A tryptophan on one strand of ApaG, a protein from Deinococcus, is the most distinctive residue of the site considered here. Neighbouring strand residues and nearby loops complete the surface, and the binder facing it is a nanobody. Every structure and outcome below is computed, with no laboratory measurement behind it.

The target sequence: MVRSMSVIVQVTPEFRPDASRTGLYVFSYHIRLENLLPVRIQLMARHWVIEEAQGETTVVEGEGVIGLQPVIESGASFEYSSWVQVKRLPAFMRGHYLCLNAEHEPFQVNIPMFTLRLPGEVLN

The starting nanobody: QVQLQESGGGLVQAGGSLRLSCAASGHTSSIYAMGWFRQAPGKEREFVGAILWKYGETSYADSVKDRFTISRDNAKNTVYLEMNNLKPEDTAVYYCAAVDEVFGDLTRAGVYDYWGQGTQVTVSS

Co-folded model of the target and the binder:
């Protein structure tokens, strides 16, 4: 099996203080999917697991991303942003996308775990 | 600021076709997505379809899927809505919308920041 021929997922979270308050923390996250497979794929659905410190585990599922089920050509990338809110920090997100290949066969694309936490604001 | 101008509305018989245009002007380089919405009398504004400006990827409401097509002309900063096999229930004011940065579902009108004035489409039976 050739492991270098896959779909790469990169996630960059950002705390949104203007949308947040004590007890309700909002993060945006930017995602880049890069299709290194030799065939096109279609992103059909998302599955997120959100784990909060000393608290709840939340599962979020839905068709598509941002209201779309994009086709990503071989060698191309697709980028989008979304947001999440949590009551406790740190929080951890992970999951997968459900995709179809060119023959309409389903497969999963893993989303590596990333952490939601407050950035450092004061230096000294 | 982005300004949007729809054109191409009119009266058409059921089964006919019509093409709407939405020309964007102003700071158009920042547009992430454009969408089409419609509103019939006495009803809420309804999602018709959307297109991602950079990627060309499209999404459609189930009620118009396979009948309507969204395309773009980057040189003219214009998005088109090709409407085929029109039905009387397609009668509505059609609105073009755009957004620079999306934090939400593109099928929802509240995600879009810029709106055109609308163009009337009337489908007679």
């Amino acid at each position: 099996m050739v492991r270098s021929m896959s779909v790469i997922v990169q996630v960059t979270p950002e705390f949104r203080p203007d949308a947040s308050r004590t007890g309700l923390y909002v993060f945006s996250y930017h995602i880049r999917l890069e299709n290194l497979l030799p065939v096109r794929i279609q992103l059909m659905a998302r599955h997120w697991v959100i784990e909060e410190a000393q608290g709840e585990t939340t599962v979020v599922e839905g068709e598509g991303v941002i209201g779309l089920q994009p086709v990503i050509e071989s060698g191309a990338s697709f980028e989008y942003s979304s947001w999440v809110q949590v009551k406790r920090l740190p929080a951890f997100m992970r999951g997968h996308y459900l995709c179809l290949n060119a023959e309409h066969e389903p497969f999963q694309v893993n989303i590596p775990m990333f952490t939601l936490r407050l950035p450092g604001e004061v230096l000294n | 600021q982005v300004q949007l101008q729809e054109s191409g509305g009119g009266l058409v018989q059921a089964g006919g076709s019509l093409r709407l245009s939405c020309a964007a002007s102003g700071h158009t380089s920042s547009i992430y997505a454009m969408g089409w919405f419609r509103q019939a009398p006495g009803k809420e504004r309804e999602f018709v379809g959307a297109i991602l400006w950079k990627y060309g990827e499209t999404s459609y409401a189930d009620s118009v899927k396979d009948r309507f097509t969204i395309s773009r002309d980057n040189a003219k900063n214009t998005v088109y809505l090709e409407m085929n096999n029109l039905k009387p229930e397609d009668t509505a004011v059609y609105y073009c919308a755009a957004v620079d940065e999306v934090f939400g579902d593109l099928t929802r009108a509240g995600v879009y920041d810029y709106w055109g004035q609308g163009t009337q489409v009337t489908v007679s039976s």

Numbering runs sequentially along each chain and follows no antibody scheme. At the start, the binder's CDR1 rests Tyr32 against the target's Ile66 and hydrogen-bonds to the backbone of target Glu79. CDR2 covers the target's Leu68, Pro70 and Phe78, while CDR3 reaches from target Ile66 to Trp83. Each design is built from, and compared with, the best so far, called the reference.

## Design 1: position 103

Is leucine in place of the binder's Phe103 a predicted gain, a loss or a wash? A gain.

In CDR3, the phenylalanine lies against the target's Ser28, Ser81 and Trp83. Leucine, still hydrophobic but smaller, sits against target Ser81 and Ser82 and makes a backbone hydrogen bond to Trp83. In this setting, the smaller side chain may let the loop settle closer to the strand. This design becomes the reference.

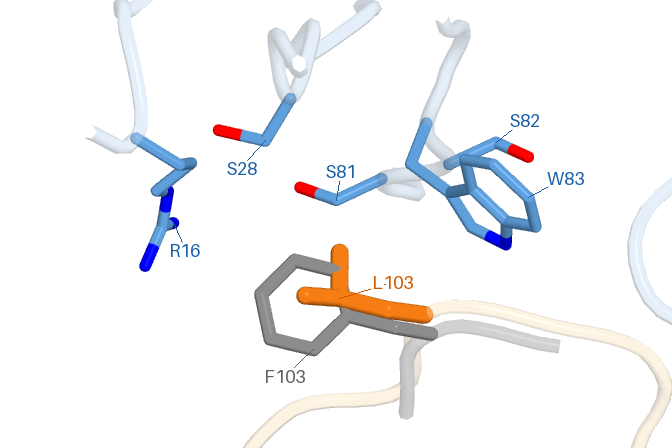
Leucine (orange) in place of the binder's Phe103 (gray), with target residues including Ser28, Ser81, Ser82 and Trp83 in blue. Dashes in these pictures mark polar contacts in a single prediction; the discussion ignores those that don't recur across predictions.

## Design 2: position 105

Should valine in place of the binder's Asp105 be expected to gain binding? No, the predicted loss is large.

This CDR3 aspartate only grazes the target's Ile66 and Gly67, yet with valine the binder finds no reliable placement. Such light contact does not explain the result. Aspartate often supports turns, so it may be shaping the loop. The reference keeps it.

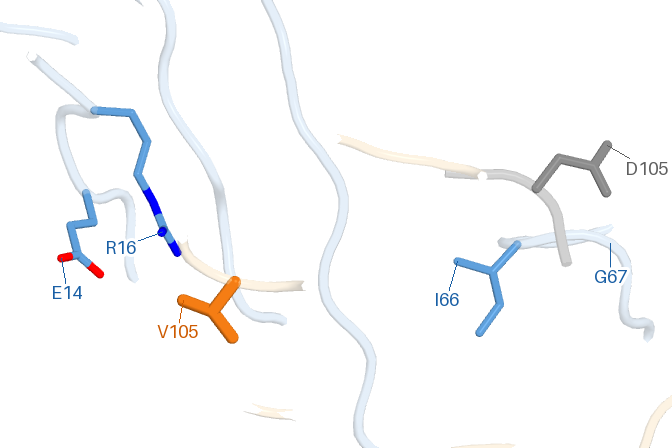
Valine in place of Asp105, laid onto the earlier pose near target Arg16, Ile66 and Gly67.

## Design 3: position 55

How does modelled binding shift, if at all, with phenylalanine in place of the binder's Tyr55? It shifts sharply downward.

The CDR2 tyrosine leans on the target's Phe78 and hydrogen-bonds to the backbone of Glu79. Phenylalanine keeps the ring but lacks the hydroxyl, and no dependable complex emerges. With these neighbours, the hydrogen bond probably helps anchor the loop. Tyrosine stays.

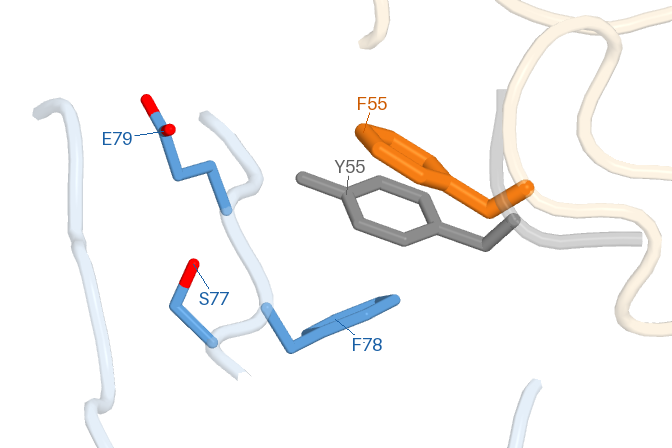
Phenylalanine in place of Tyr55, superimposed on the earlier pose beside target Ser77, Phe78 and Glu79.

## Design 4: positions 54, 55, 103 and 105

Is the binder predicted to bind better with arginine in place of both Lys54 and Leu103, phenylalanine in place of Tyr55, and leucine in place of Asp105? No, much worse.

The binder's Lys54 only brushes target Glu79, but the other changes remove the tyrosine hydroxyl, put a charge where leucine meets the target's strand, and make position 105 hydrophobic. The placement becomes uncertain. No single change can be blamed, although phenylalanine at 55 is already costly alone. None is kept.

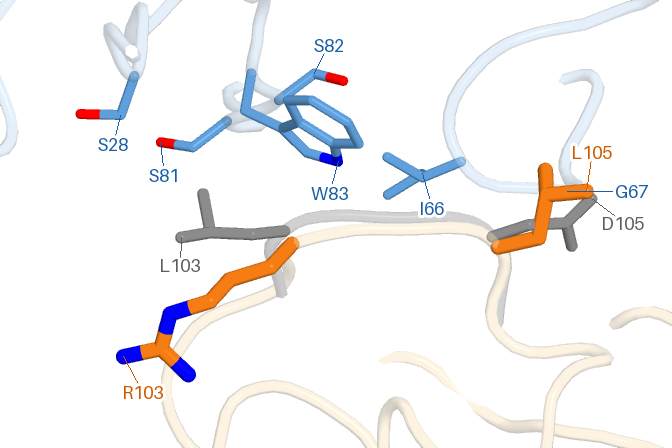
Leucine in place of Asp105 and arginine in place of Leu103, laid onto the earlier pose near target Ile66, Gly67, Ser81 and Trp83.

## Design 5: position 104

Does alanine in place of the binder's Gly104 make it stick better in the prediction? No, it makes binding far worse.

The CDR3 glycine lies lightly against the target's Ile66 and Trp83. One added methyl group leaves the complex without a convincing arrangement. There may be no room for it, or the loop may need a backbone bend that glycine adopts most easily. Glycine remains.

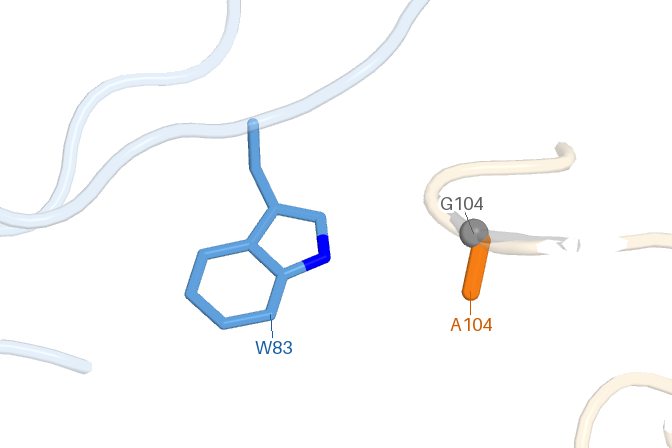
Alanine in place of Gly104, shown with target Trp83.

## Design 6: position 106

Would phenylalanine in place of Leu106 make the binder better? Probably not; the prediction is worse.

The CDR3 leucine touches the target's Leu68, and its backbone hydrogen-bonds to that of target Ile66. Phenylalanine spreads over Ile66, Gly67 and Leu68, but the backbone bond disappears. The binder's Glu57 picks up contact with target Leu68, while its Ser59 loses that contact, its Val102 leaves target Ile66, and its Leu103 loses the bond to target Trp83. The ring seems to gain surface by displacing the loop, so leucine is retained.

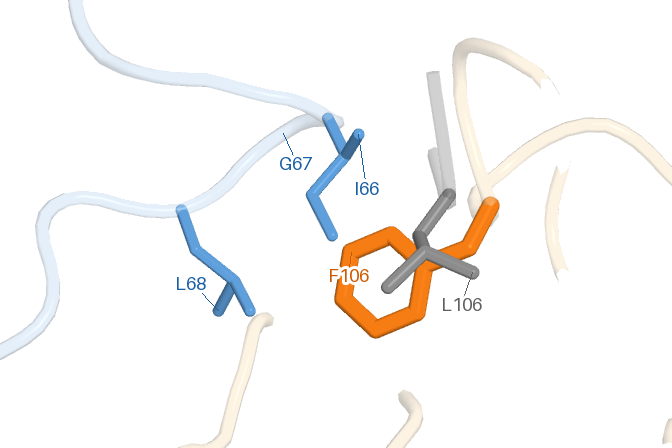
Phenylalanine in place of Leu106, beside target Ile66, Gly67 and Leu68.

## Design 7: position 102

With glutamate in place of the binder's Val102, do we expect a gain, a loss or a wash? A large predicted loss.

This CDR3 valine nestles against the target's Ile66, one hydrophobic side chain on another. With glutamate, no trustworthy complex forms. A longer, charged side chain is plausibly a poor partner for isoleucine, and the change is dropped.

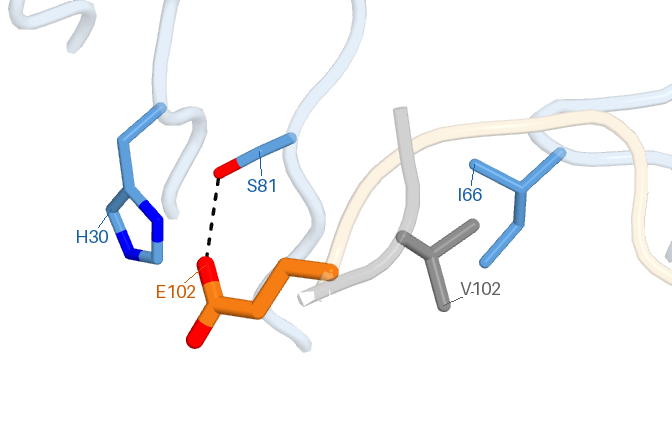
Glutamate in place of Val102, with target His30, Ile66 and Ser81.

## Design 8: position 102 again

Does phenylalanine in place of the binder's Val102 count as a predicted gain in binding? No, it loses heavily.

The side chain facing target Ile66 stays hydrophobic this time, yet the binder again has no settled position. Both replacements are larger than valine, which suggests that size and shape matter here. Valine stays.

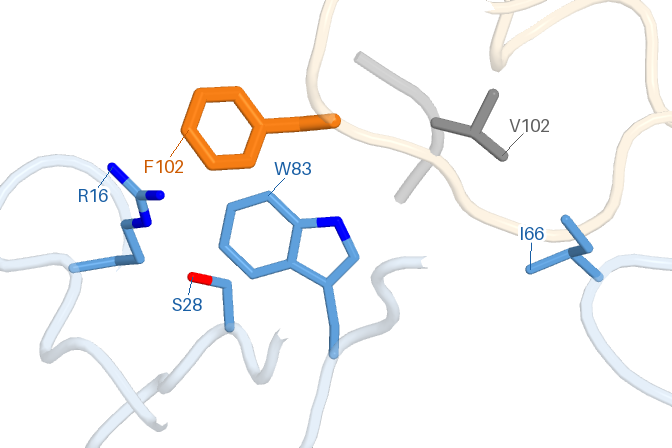
Phenylalanine in place of Val102, with target Arg16, Ser28, Ile66 and Trp83.

## Design 9: positions 32, 52, 103 and 104

Which way does computed binding move when the binder has threonine in place of Tyr32, tyrosine in place of Leu52, phenylalanine in place of Leu103, and alanine in place of Gly104? Steeply downward.

The changes remove the CDR1 ring from target Ile66, add bulk against target Leu68 and Phe78, and enlarge the CDR3 residues near target Trp83. No clear docking arrangement remains. Alanine at 104 is damaging alone, so little can be learned about the others. The reference is unchanged.

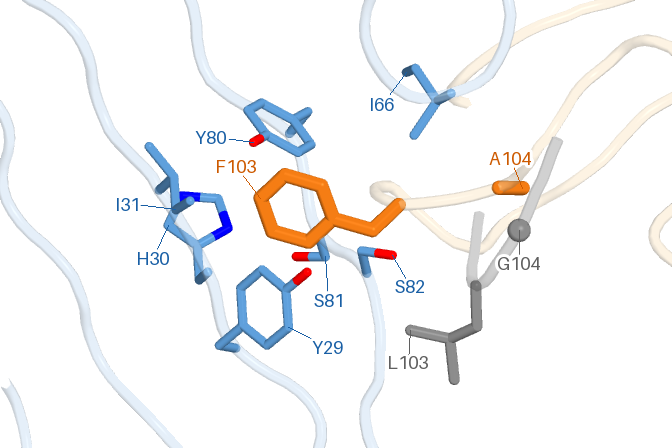
Phenylalanine in place of Leu103 and alanine in place of Gly104, laid onto the earlier pose near target Ile66, Tyr80, Ser81 and Ser82.

## Design 10: positions 57, 99, 103 and 110

Is the binder expected to bind better with glycine in place of Glu57, leucine in place of Val99, phenylalanine in place of Leu103, and aspartate in place of Gly110? No, far worse.

The CDR2 glutamate lies on the target's Pro70 and hydrogen-bonds to the backbone of Val71, and glycine has no side chain to offer either. The binder's Val99 and Gly110 make no lasting target contact, though they could influence the shape of CDR3. The resulting placement is unreliable, its cause cannot be isolated, and all the changes are discarded.

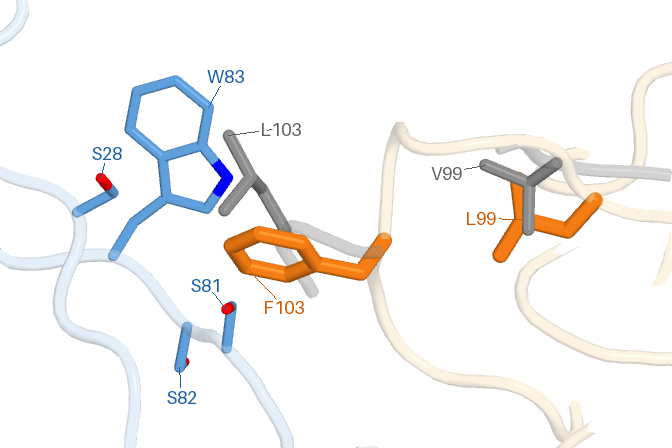
Phenylalanine in place of Leu103 and leucine in place of Val99, with target Ser28, Ser81, Ser82 and Trp83.

## Design 11: position 52

Does threonine in place of Leu52 help the binder stick to the modelled target? Yes, predicted binding improves.

The CDR2 leucine presses on the target's Leu68 and Phe78, whereas threonine only skims Leu68. The binder's Ser59 also loses its packing on target Leu68, and its Leu103 moves off target Ser81. These losses do not explain the gain, though a shorter side chain might relieve crowding. This design becomes the reference, carrying Thr52 and Leu103.

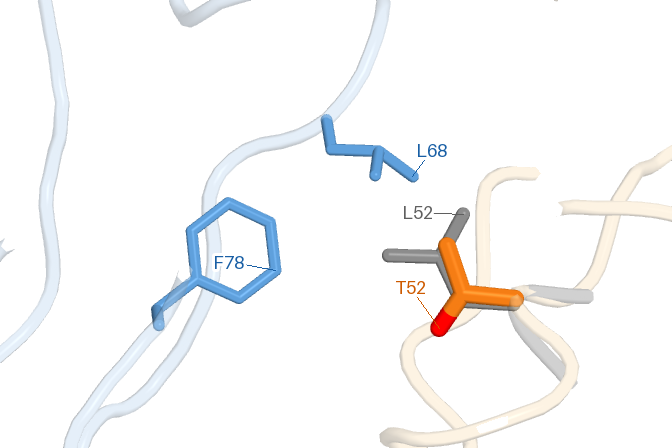
Threonine in place of Leu52, beside target Leu68 and Phe78.

## Design 12: positions 55, 57, 101 and 105

Would the binder be better with phenylalanine in place of Tyr55, glycine in place of Glu57, leucine in place of Glu101, and proline in place of Asp105? Probably not; it looks much worse in the prediction.

In the current reference, the binder's Glu101 forms a salt bridge with target Arg16. Leucine cannot make it, the CDR2 changes remove groups suited to bonding with the target's backbone, and proline constrains CDR3. Any of these could contribute to the lack of a credible complex. Nothing carries forward.

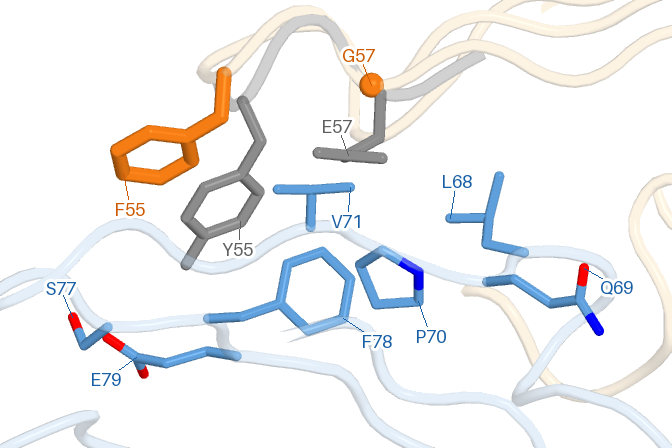
Phenylalanine in place of Tyr55 and glycine in place of Glu57, laid onto the earlier pose near target Pro70, Val71, Phe78 and Glu79.

## Design 13: positions 55, 57, 105 and 109

Suppose the binder has phenylalanine in place of Tyr55, glycine in place of Glu57, and serine in place of both Asp105 and Ala109: gain, loss or wash? A large predicted loss.

Serine is a milder replacement at 105, and the binder's Ala109 has no persistent target contact, but the placement is still uncertain. As in the previous design, CDR2 probably gives up its bonds to target Glu79 and Val71 with nothing left to cover Pro70. That shared pair is a suspect, though it is not tested separately. The reference stands.

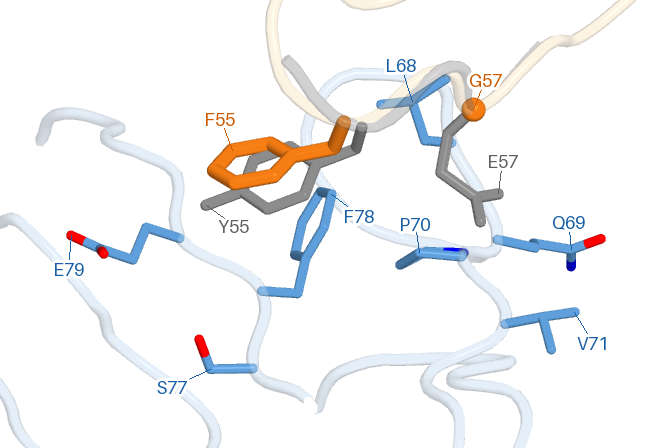
Phenylalanine in place of Tyr55 and glycine in place of Glu57, superimposed on the earlier pose beside target Leu68, Pro70, Val71 and Phe78.

## Design 14: position 106

Should tyrosine in place of the binder's Leu106 be considered a predicted gain? No, it is a severe loss.

Leucine's backbone bond to target Ile66 and its packing on Leu68 give way to an unresolved placement. Both aromatic replacements fare worse than leucine, suggesting that a ring fits poorly beside this target loop. Leucine is kept.

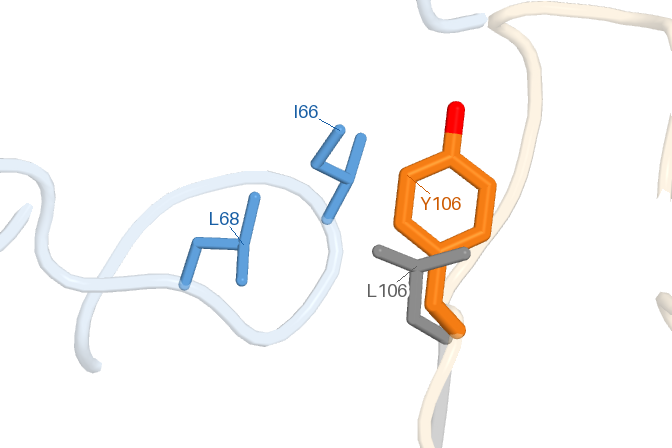
Tyrosine in place of Leu106, laid onto the earlier pose beside target Ile66 and Leu68.

## Design 15: position 105

How does predicted binding respond to glycine in place of the binder's Asp105? It shifts downward.

Glycine grazes the target's Ile66 and Gly67 just as aspartate does, and the binder's Leu106 even gains packing on Ile66, so the contacts do not account for the decline. Perhaps glycine permits the loop's shape without steadying it, while valine disturbs it. Aspartate remains.

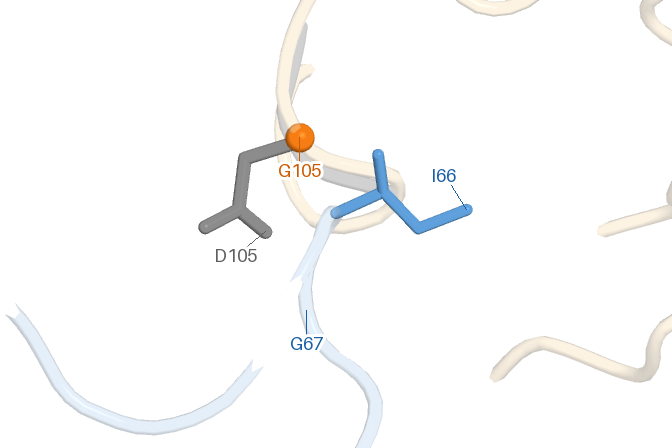
Glycine in place of Asp105, near target Ile66 and Gly67.

## Design 16: position 55

With Thr52 present, is the binder predicted to bind better with phenylalanine in place of Tyr55? No, far worse.

The tyrosine now lies against both Phe78 and Glu79 of the target and still bonds to the Glu79 backbone. Without its hydroxyl, the complex again cannot be placed with confidence. Threonine at 52 evidently does not compensate, and the change is set aside.

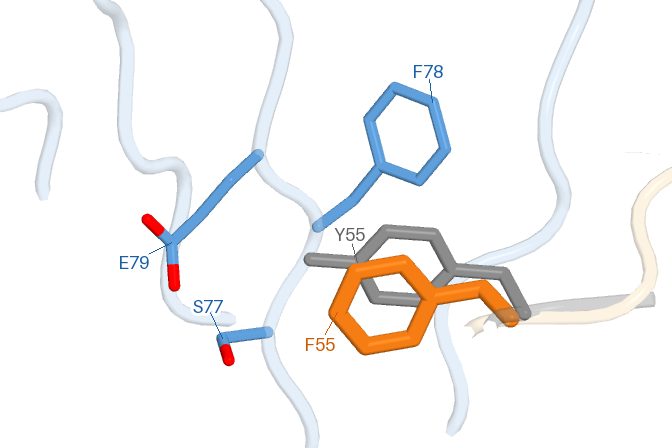
Phenylalanine in place of Tyr55, overlaid on the earlier pose with target Ser77, Phe78 and Glu79.

## Design 17: positions 52, 57, 103 and 108

Does the modelled binder stick better with leucine in place of Thr52, valine in place of Glu57, phenylalanine in place of Leu103, and serine in place of Arg108? No, predicted binding is much worse.

Positions 52 and 103 return to their starting residues, replacing side chains that now only brush target Leu68 and Trp83, respectively. Valine cannot supply glutamate's side-chain hydrogen bonding near target Val71, and the binder's Arg108 has no regular target contact to lose. No firm arrangement appears, and the blame cannot be divided. The reference stays.

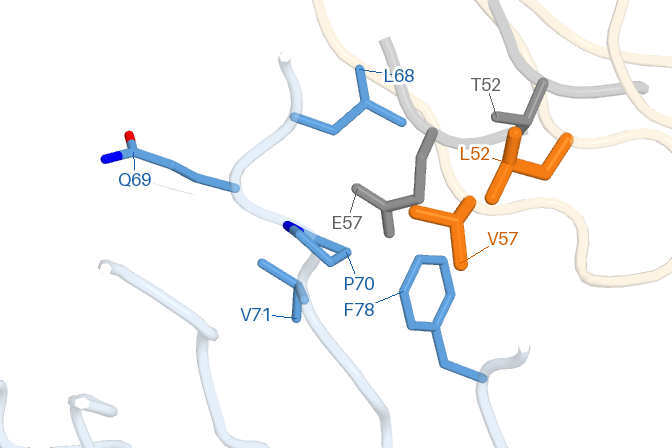
Valine in place of Glu57 and leucine in place of Thr52, with target Leu68, Pro70, Val71 and Phe78.

## Design 18: positions 55, 57, 103 and 107

Would the binder be better with phenylalanine in place of both Tyr55 and Leu103, valine in place of Glu57, and asparagine in place of Thr107? Probably, yes; predicted binding improves.

CDR2 gives up its hydrogen bonds to the target's Glu79 and Val71 for broader packing. The binder's Phe55 covers target Ser77, Phe78 and Glu79, and its Val57 meets target Leu68, Pro70 and Phe78. In CDR3, Phe103 rests on target Trp83, which leucine had come only to graze, while position 107 still makes no steady contact. The binder's Tyr32 also gains target Tyr80, and its Asp105 settles on target Ile66 and bonds to the backbone of Gly67.

Phenylalanine at 55 is costly alone, and valine at 57 with phenylalanine at 103 also appears in the much weaker prediction for design 17. Phe55 and Val57 may work as a joint hydrophobic patch, but no change can be credited individually. All are carried forward.

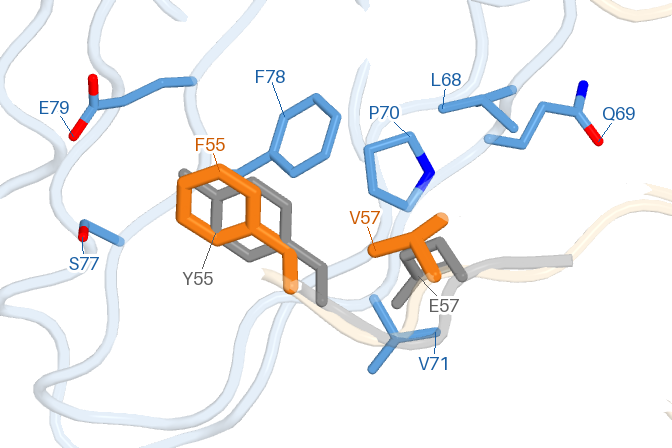
Valine in place of Glu57 and phenylalanine in place of Tyr55, with target Leu68, Pro70, Ser77, Phe78 and Glu79.

## The resulting binder

Design 18 is the best overall, with a confidently modelled interface and a far better prediction than the start. It differs from the starting nanobody by Thr52, Phe55, Val57 and Asn107, position 103 having returned to phenylalanine.

Its sequence: QVQLQESGGGLVQAGGSLRLSCAASGHTSSIYAMGWFRQAPGKEREFVGAITWKFGVTSYADSVKDRFTISRDNAKNTVYLEMNNLKPEDTAVYYCAAVDEVFGDLNRAGVYDYWGQGTQVTVSS

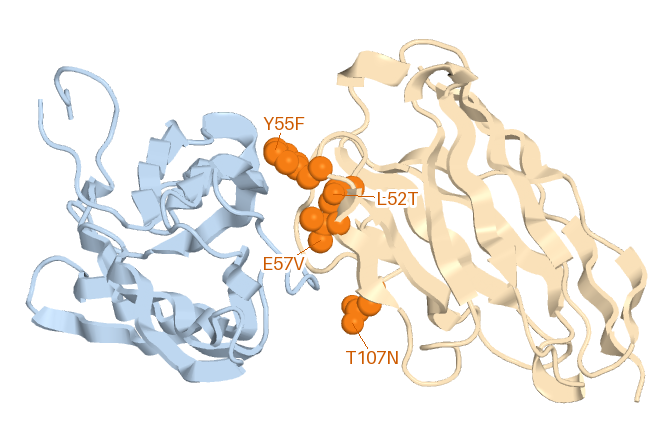
The whole final complex, with the target pale blue, the binder pale orange, and side chains that differ from the start as orange spheres.

## What this target wants

Around the target's Ile66, Gly67 and Leu68, the predictions favor a closely fitted CDR3: compact, hydrophobic Val102, glycine at 104, aspartate at 105, and Leu106 with its backbone bond to the target. They disfavor glutamate or phenylalanine at 102, alanine at 104, valine or glycine at 105, and aromatic rings at 106. Target Trp83 takes a hydrophobic residue at binder position 103, leucine or phenylalanine depending on the surroundings.

Over the target's Leu68, Pro70 and Phe78, the predictions favor threonine over leucine at binder position 52, and either the hydrogen-bonding Tyr55 and Glu57 or, in the best design's setting, the hydrophobic Phe55 and Val57. Removing the hydroxyl at 55 by itself is best avoided, and every design with glycine at 57 fares badly, though always alongside other changes.

The best model also uses the binder's Tyr32 against target Ile66, Glu79 and Tyr80, its Ser59 bonded to the backbone of target Gly67, and its Glu101 paired with target Arg16. None of these is changed alone, so keeping them rests on their modelled contacts.